# Substitutions in a nanobody against a YlxR family protein

Target, a YlxR family protein from Chloroflexota: MAPKRRRGKHIPQRTCIGCRTVSSKWEMIRVVRTPDGVRVDPTRRLPGRGAYVHANRACWEAAFKRRAFAHALRTTLTQEDIQHLRAFMETLPHEPVNDATQTPTEQGG

Starting nanobody: QLQLVESGGGLVQAGGSMRLSCAASRNVLVYWTGWHRQAPGKQRELVAKILLFKTEYADSVKGRFTISRDNTKNTVYLQMNSLKVEDTAVYYCAALPDGPPRPYWGQGTQVTVSS

Computed backbone of the complex, before any changes:
Amino acid sequence: MAPKRRRGKHIPQRTCIGCRTVSSKWEMIRVVRTPDGVRVDPTRRLPGRGAYVHANRACWEAAFKRRAFAHALRTTLTQEDIQHLRAFMETLPHEPVNDATQTPTEQGG
Amino acid sequence: QLQLVESGGGLVQAGGSMRLSCAASRNVLVYWTGWHRQAPGKQRELVAKILLFKTEYADSVKGRFTISRDNTKNTVYLQMNSLKVEDTAVYYCAALPDGPPRPYWGQGTQVTVSS
Repeated sequence: MAPKRRRGKHIPQRTCIGCRTVSSKWEMIRVVRTPDGVRVDPTRRLPGRGAYVHANRACWEAAFKRRAFAHALRTTLTQEDIQHLRAFMETLPHEPVNDATQTPTEQGG
Repeated sequence: QLQLVESGGGLVQAGGSMRLSCAASRNVLVYWTGWHRQAPGKQRELVAKILLFKTEYADSVKGRFTISRDNTKNTVYLQMNSLKVEDTAVYYCAALPDGPPRPYWGQGTQVTVSS
């Protein structure tokens, strides 16, 4: 049998700077410091110091509230950086969609 | 696991329009998600895909097809305008994580364009 794998390595894990839990980086959005400012990096291929945040508004709001972007990226966010990141946050869903197992509470009829 | 369910296919006359929907069982915002198609006797080909704010289209559909996403419904749409008989195919929704081991595919929906 031919060698067909990287010896069982798991998918890379990162800590979300909003909720501080660990997830696969493929489940999170990368934000990166570039010479031209802080950018959302959809393909995760831009060079530079990066930080990861889950693709929902709650994690992004938590990251803003605790000033986690500036800390993780080791930079000061400009007003333009903040405006761009907040505008992107507005496009995100409010909750993780993986909670489809909720059971509706029925009210008396 | 991620499940993808396509809908919206059917029969349409050439020159007409049709919109396909792909409902995902969870958030696919961070996955390349989109549409591939397979005509009889041909290989499956990319039609359109979307990742966050980036989109890509096959040259054969540029200007006629538009991919879009509704994040509140975890649904990706393909608006197909100015349809041609050559667009006849089974259309598959796919979500391809940038690094993980395998893509997720729907079961496909038939689009038939009659002249």

The site spans loops, strands and a helix. Binder CDR1 meets target Glu27, Met28, Ile29 and Ala55, while CDR2 covers target Val40, Pro42, Thr43 and Phe88. CDR3 reaches target Trp26, and framework Asn71 hydrogen-bonds to the backbone of target Thr91. Numbering is sequential along each chain, without an antibody scheme.

All structures and binding effects here come from computer models, not measurements. Each step alters the parent sequence, meaning the best design so far.

## Step 1: N27V

Binder Asn27, in CDR1, hydrogen-bonds to the backbone of target Ala55. Does N27V raise, lower or preserve binding?

Prediction: It lowers binding, and the parent sequence stays. The variant has no reliable pose, plausibly because valine's side chain cannot form that bond.

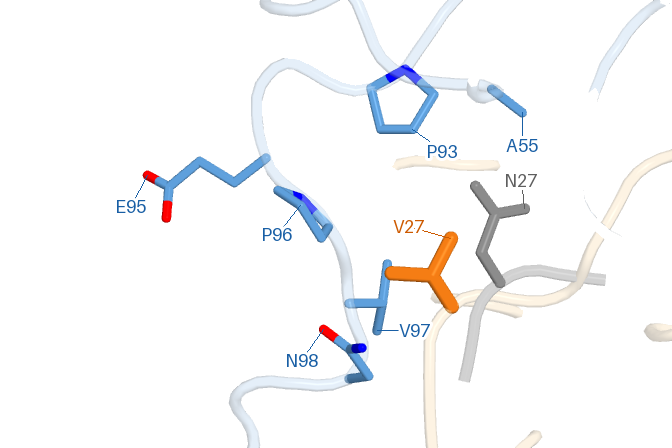
N27V overlaid on the parent's pose, old side chain gray and new orange, with target residues including Ala55 and Pro93 in blue. Dashes in these pictures mark polar contacts in a single prediction; the text goes by what most predictions agree on, which may be fewer bonds.

## Step 2: V30Y

Binder Val30, in CDR1, rests against target Glu27, Met28 and Ile29. What does V30Y mean for target engagement?

Prediction: Probably weaker engagement, so valine remains. No dependable pose emerges, and tyrosine may be too bulky here.

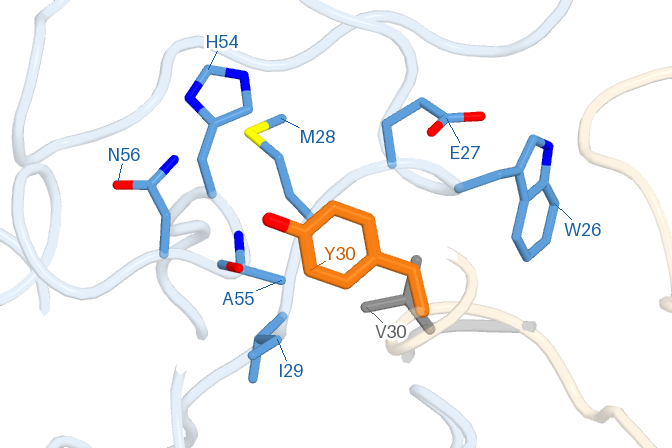
V30Y overlaid near target Glu27, Met28 and Ile29.

## Step 3: D98Q

Binder Asp98, in CDR3, lies against target Trp26. Does D98Q enhance binding?

Prediction: Yes, and D98Q enters the parent sequence. Gln98 hydrogen-bonds to the backbone of target Pro42, although binder Leu51 loses contact with target Thr43. Glutamine is longer than aspartate and can donate a hydrogen bond, which probably suits a backbone carbonyl.

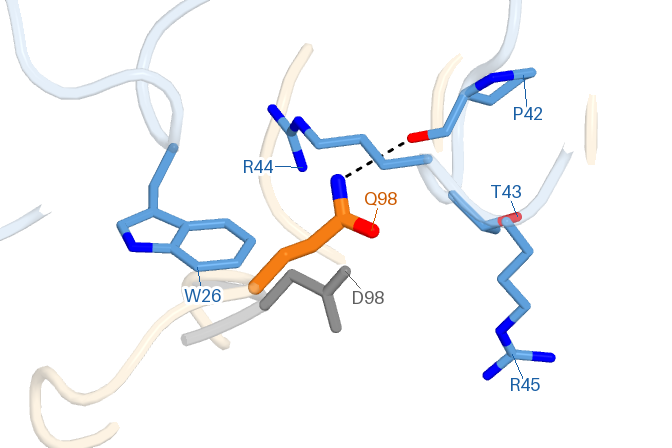
D98Q beside target Trp26, Pro42 and Thr43.

## Step 4: R26G

Binder Arg26, in CDR1, forms a salt bridge with target Glu27 in the starting design but now only grazes target Val97 and Asp99. Would R26G compromise the binder's hold?

Prediction: Yes, it likely would, so arginine stays. Gly26 makes no lasting contact, and binder Tyr31 stops packing against target Glu27. Losing the long, charged side chain may unsettle CDR1.

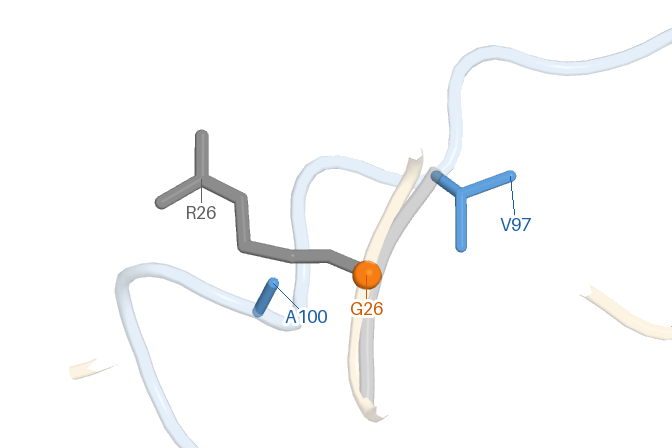
R26G near target Val97 and Ala100, with the parent overlaid on the new pose.

## Step 5: L51M

Binder Leu51, in CDR2, sits against target Pro42. Is binding raised, lowered or preserved by L51M?

Prediction: It is lowered sharply, and leucine is kept. The variant cannot be placed with confidence. Both residues are hydrophobic, so leucine's branched shape may be what matters.

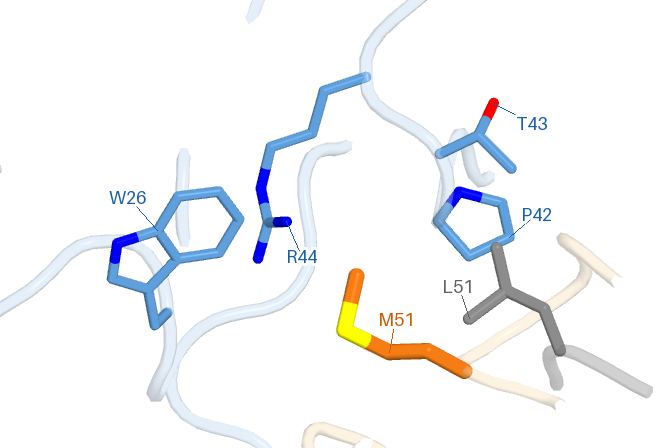
L51M beside target Pro42 and Thr43.

## Step 6: K54L

Binder Lys54, in CDR2, contacts target Pro42 and Thr43. How does K54L affect engagement?

Prediction: Probably stronger engagement, and K54L joins D98Q in the parent sequence. Leu54 touches only target Pro42, while binder Gln98 gains contact with target Trp26. An uncharged, hydrophobic side chain likely suits the proline ring better.

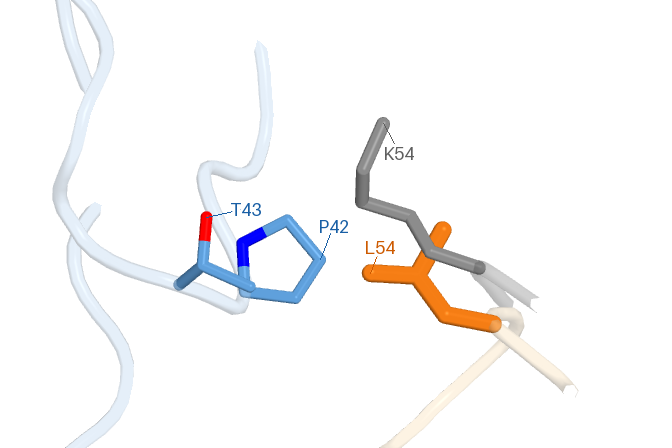
K54L beside target Pro42 and Thr43.

## Step 7: V30Y

In the updated parent sequence, binder Val30 touches target Glu27 and Met28. Does V30Y enhance binding in this setting?

Prediction: No, it greatly reduces binding and is discarded. The pose is again uncertain, suggesting that the substitutions elsewhere make no room for a ring.

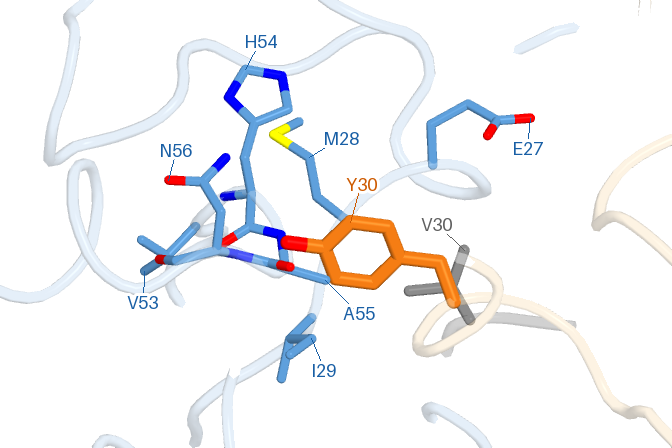
V30Y overlaid near target Glu27, Met28 and Ala55.

## Step 8: F53V

Binder Phe53, in CDR2, nestles against target Val40, Pro42 and Phe88. Would F53V compromise the hold?

Prediction: Yes, probably severely, so phenylalanine stays. The binder shifts, and Val53 finds no stable contact. Valine seems too short to span this hydrophobic patch.

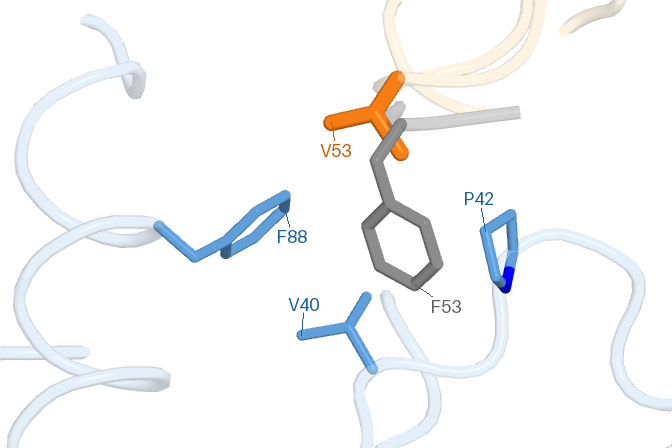
F53V with target Val40, Pro42 and Phe88.

## Step 9: R26S

Binder Arg26 now just brushes target Glu27. Does R26S raise, lower or preserve binding?

Prediction: It lowers binding steeply and is dropped. No trustworthy pose results. So faint a contact does not explain the loss, though attraction to the target's nearby acidic residues may contribute.

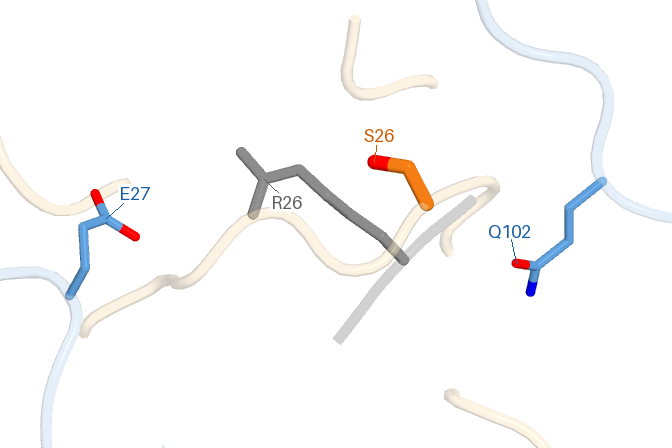
R26S overlaid near target Glu27 and Gln102.

## Step 10: L52N

Binder Leu52, in CDR2, presses against target Ile29, Pro42 and Phe88. What is the consequence of L52N for engagement?

Prediction: Probably much weaker engagement, so leucine remains. The variant's placement is unresolved. Asparagine is similar in size, but its polar amide is likely costly to bury among nonpolar residues.

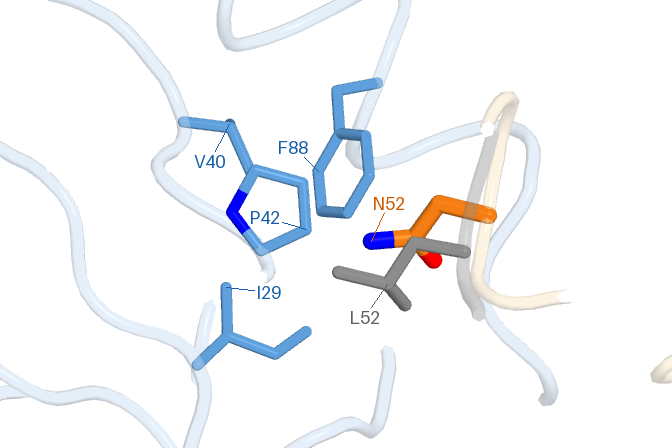
L52N overlaid near target Ile29, Pro42 and Phe88.

## Step 11: V30E

Binder Val30 lies against target Glu27 and Met28. Does V30E enhance binding?

Prediction: No, binding falls sharply, and the parent sequence stands. There is no reliable pose. Glutamate adds length and a negative charge that target Glu27 may repel.

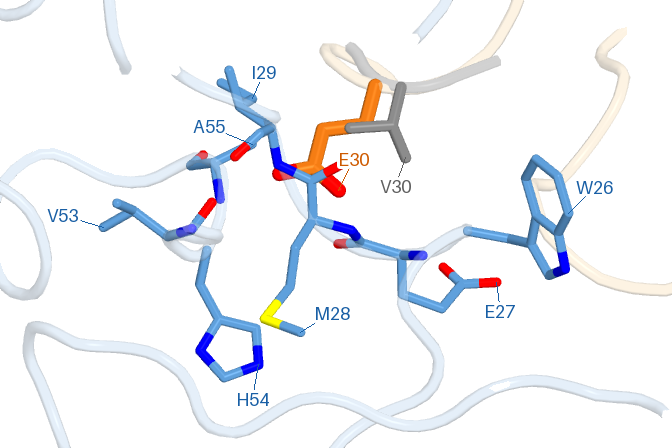
V30E overlaid near target Glu27, Met28 and Ile29.

## Step 12: V30S

Would V30S, at the same contact with target Glu27 and Met28, compromise the hold?

Prediction: Yes, likely by a wide margin, so valine is retained. The model settles on no clear pose. Being small is apparently insufficient, as serine lacks valine's nonpolar surface.

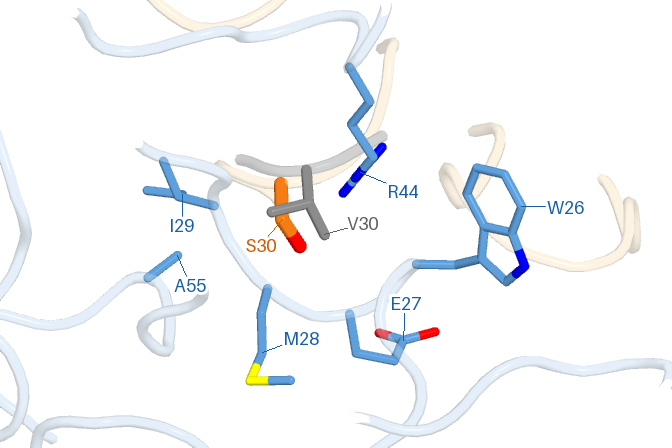
V30S overlaid near target Trp26, Glu27 and Met28.

## Step 13: F53M

Binder Phe53 covers target Val40, Pro42 and Phe88. Does binding rise, fall or hold steady with F53M?

Prediction: It falls, and phenylalanine is kept. Met53 reaches all three residues, but the pose moves and binder Val30 loses target Met28. Methionine's reach may explain why it costs less than valine, while the aromatic ring seems to fit best.

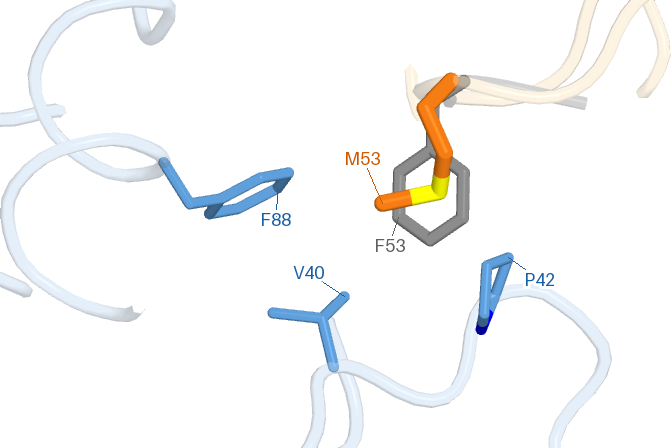
F53M with target Val40, Pro42 and Phe88.

## Step 14: V30W

Binder Val30 still meets target Glu27 and Met28. What does V30W do to engagement?

Prediction: Engagement probably weakens greatly, and the substitution is set aside. No convincing pose appears. Taken with tyrosine, glutamate and serine, tryptophan suggests that this position needs both compactness and hydrophobicity.

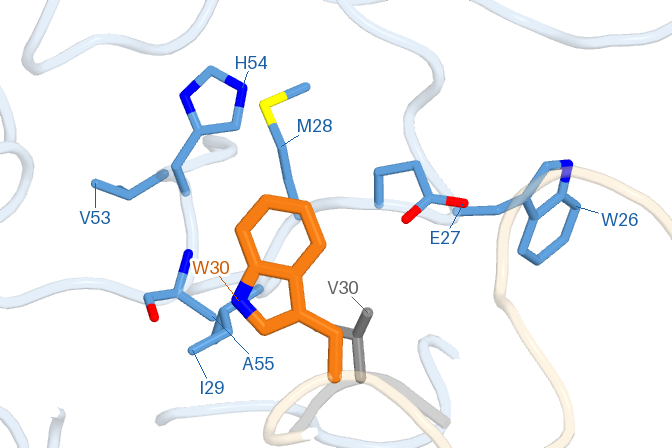
V30W overlaid near target Glu27, Met28 and Ala55.

## Step 15: L51F

Binder Leu51 rests on target Pro42. Does L51F enhance binding?

Prediction: No, it reduces binding greatly, so leucine stays. The binder's placement is uncertain. As with methionine, hydrophobicity appears unable to make up for a different shape.

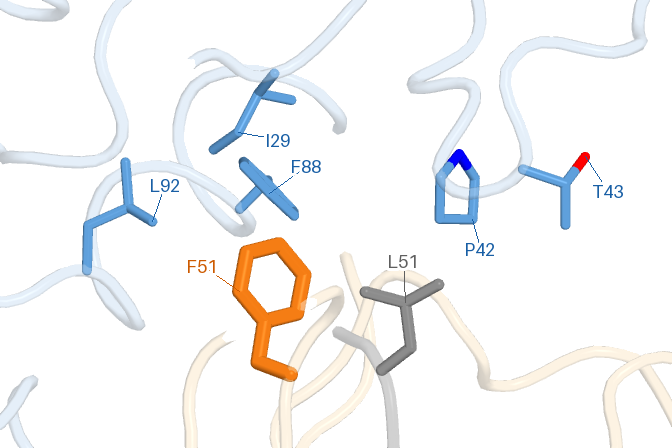
L51F with target Pro42, Thr43 and Phe88.

## Step 16: L96Q

Binder Leu96, in CDR3, has no consistent contact with the target. Would L96Q compromise the hold?

Prediction: Unlikely; the hold probably tightens, and L96Q enters the parent sequence. Gln96 also lacks a consistent contact, but the pose shifts. Binder Leu51 regains target Thr43, while binder Val30 and Asn71 lose their packing against target Met28 and Pro93, respectively. These contacts do not explain the gain, which may arise indirectly through CDR3's shape.

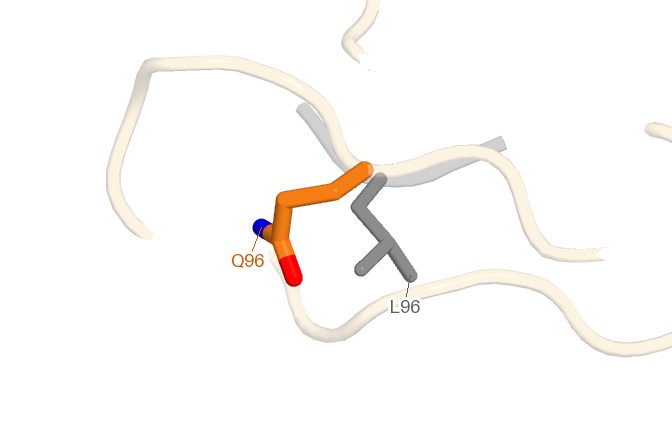
L96Q, with no target residue close enough to draw.

## Step 17: L51D

Binder Leu51 now touches target Pro42 and Thr43. Does L51D raise, lower or preserve binding?

Prediction: It lowers binding greatly and is not kept. No secure pose is found. Aspartate probably fails because it puts a charge where leucine supplies a fitted nonpolar surface.

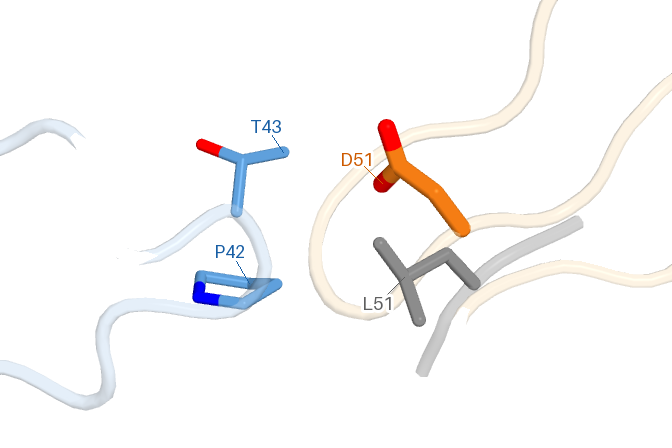
L51D overlaid near target Pro42 and Thr43.

## What the predictions favor

The best design in the series is D98Q+K54L+L96Q, predicted to bind far better than the start, with a confidently modelled interface.

Its sequence: QLQLVESGGGLVQAGGSMRLSCAASRNVLVYWTGWHRQAPGKQRELVAKILLFLTEYADSVKGRFTISRDNTKNTVYLQMNSLKVEDTAVYYCAAQPQGPPRPYWGQGTQVTVSS

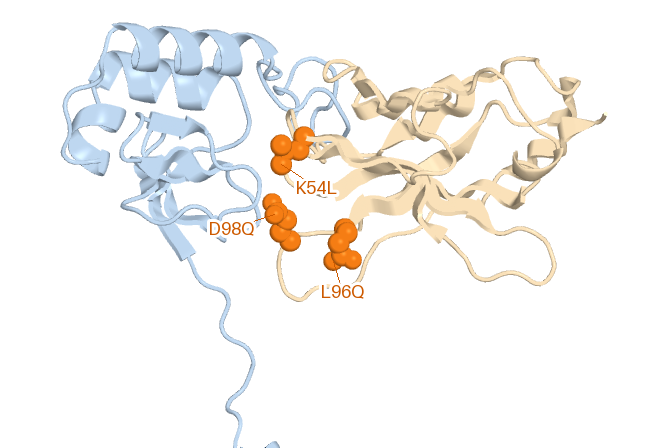
The final complex, target pale blue and binder pale orange, with the side chains of D98Q+K54L+L96Q as orange spheres.

The predictions favor a hydrophobic CDR2 gathered around target Pro42. Binder Leu51 and Leu54 both touch that proline, while Leu52 and aromatic Phe53 also reach target Phe88.

In CDR1, they favor compact, nonpolar Val30 against target Glu27, Asn27 bonding to the backbone of target Ala55, and Arg26 despite its sparse contacts. Binder Tyr31 and Asn71 hydrogen-bond to target Glu27 and the Thr91 backbone, respectively, though no step tests them. In CDR3, glutamine is preferred at 98, where it bonds to the target's backbone, and at 96, for less clear reasons.

The substitutions to avoid are those that bring bulk or polarity to binder position 30, reshape or charge 51, make 52 polar, remove the ring at 53, or give up Arg26 or Asn27.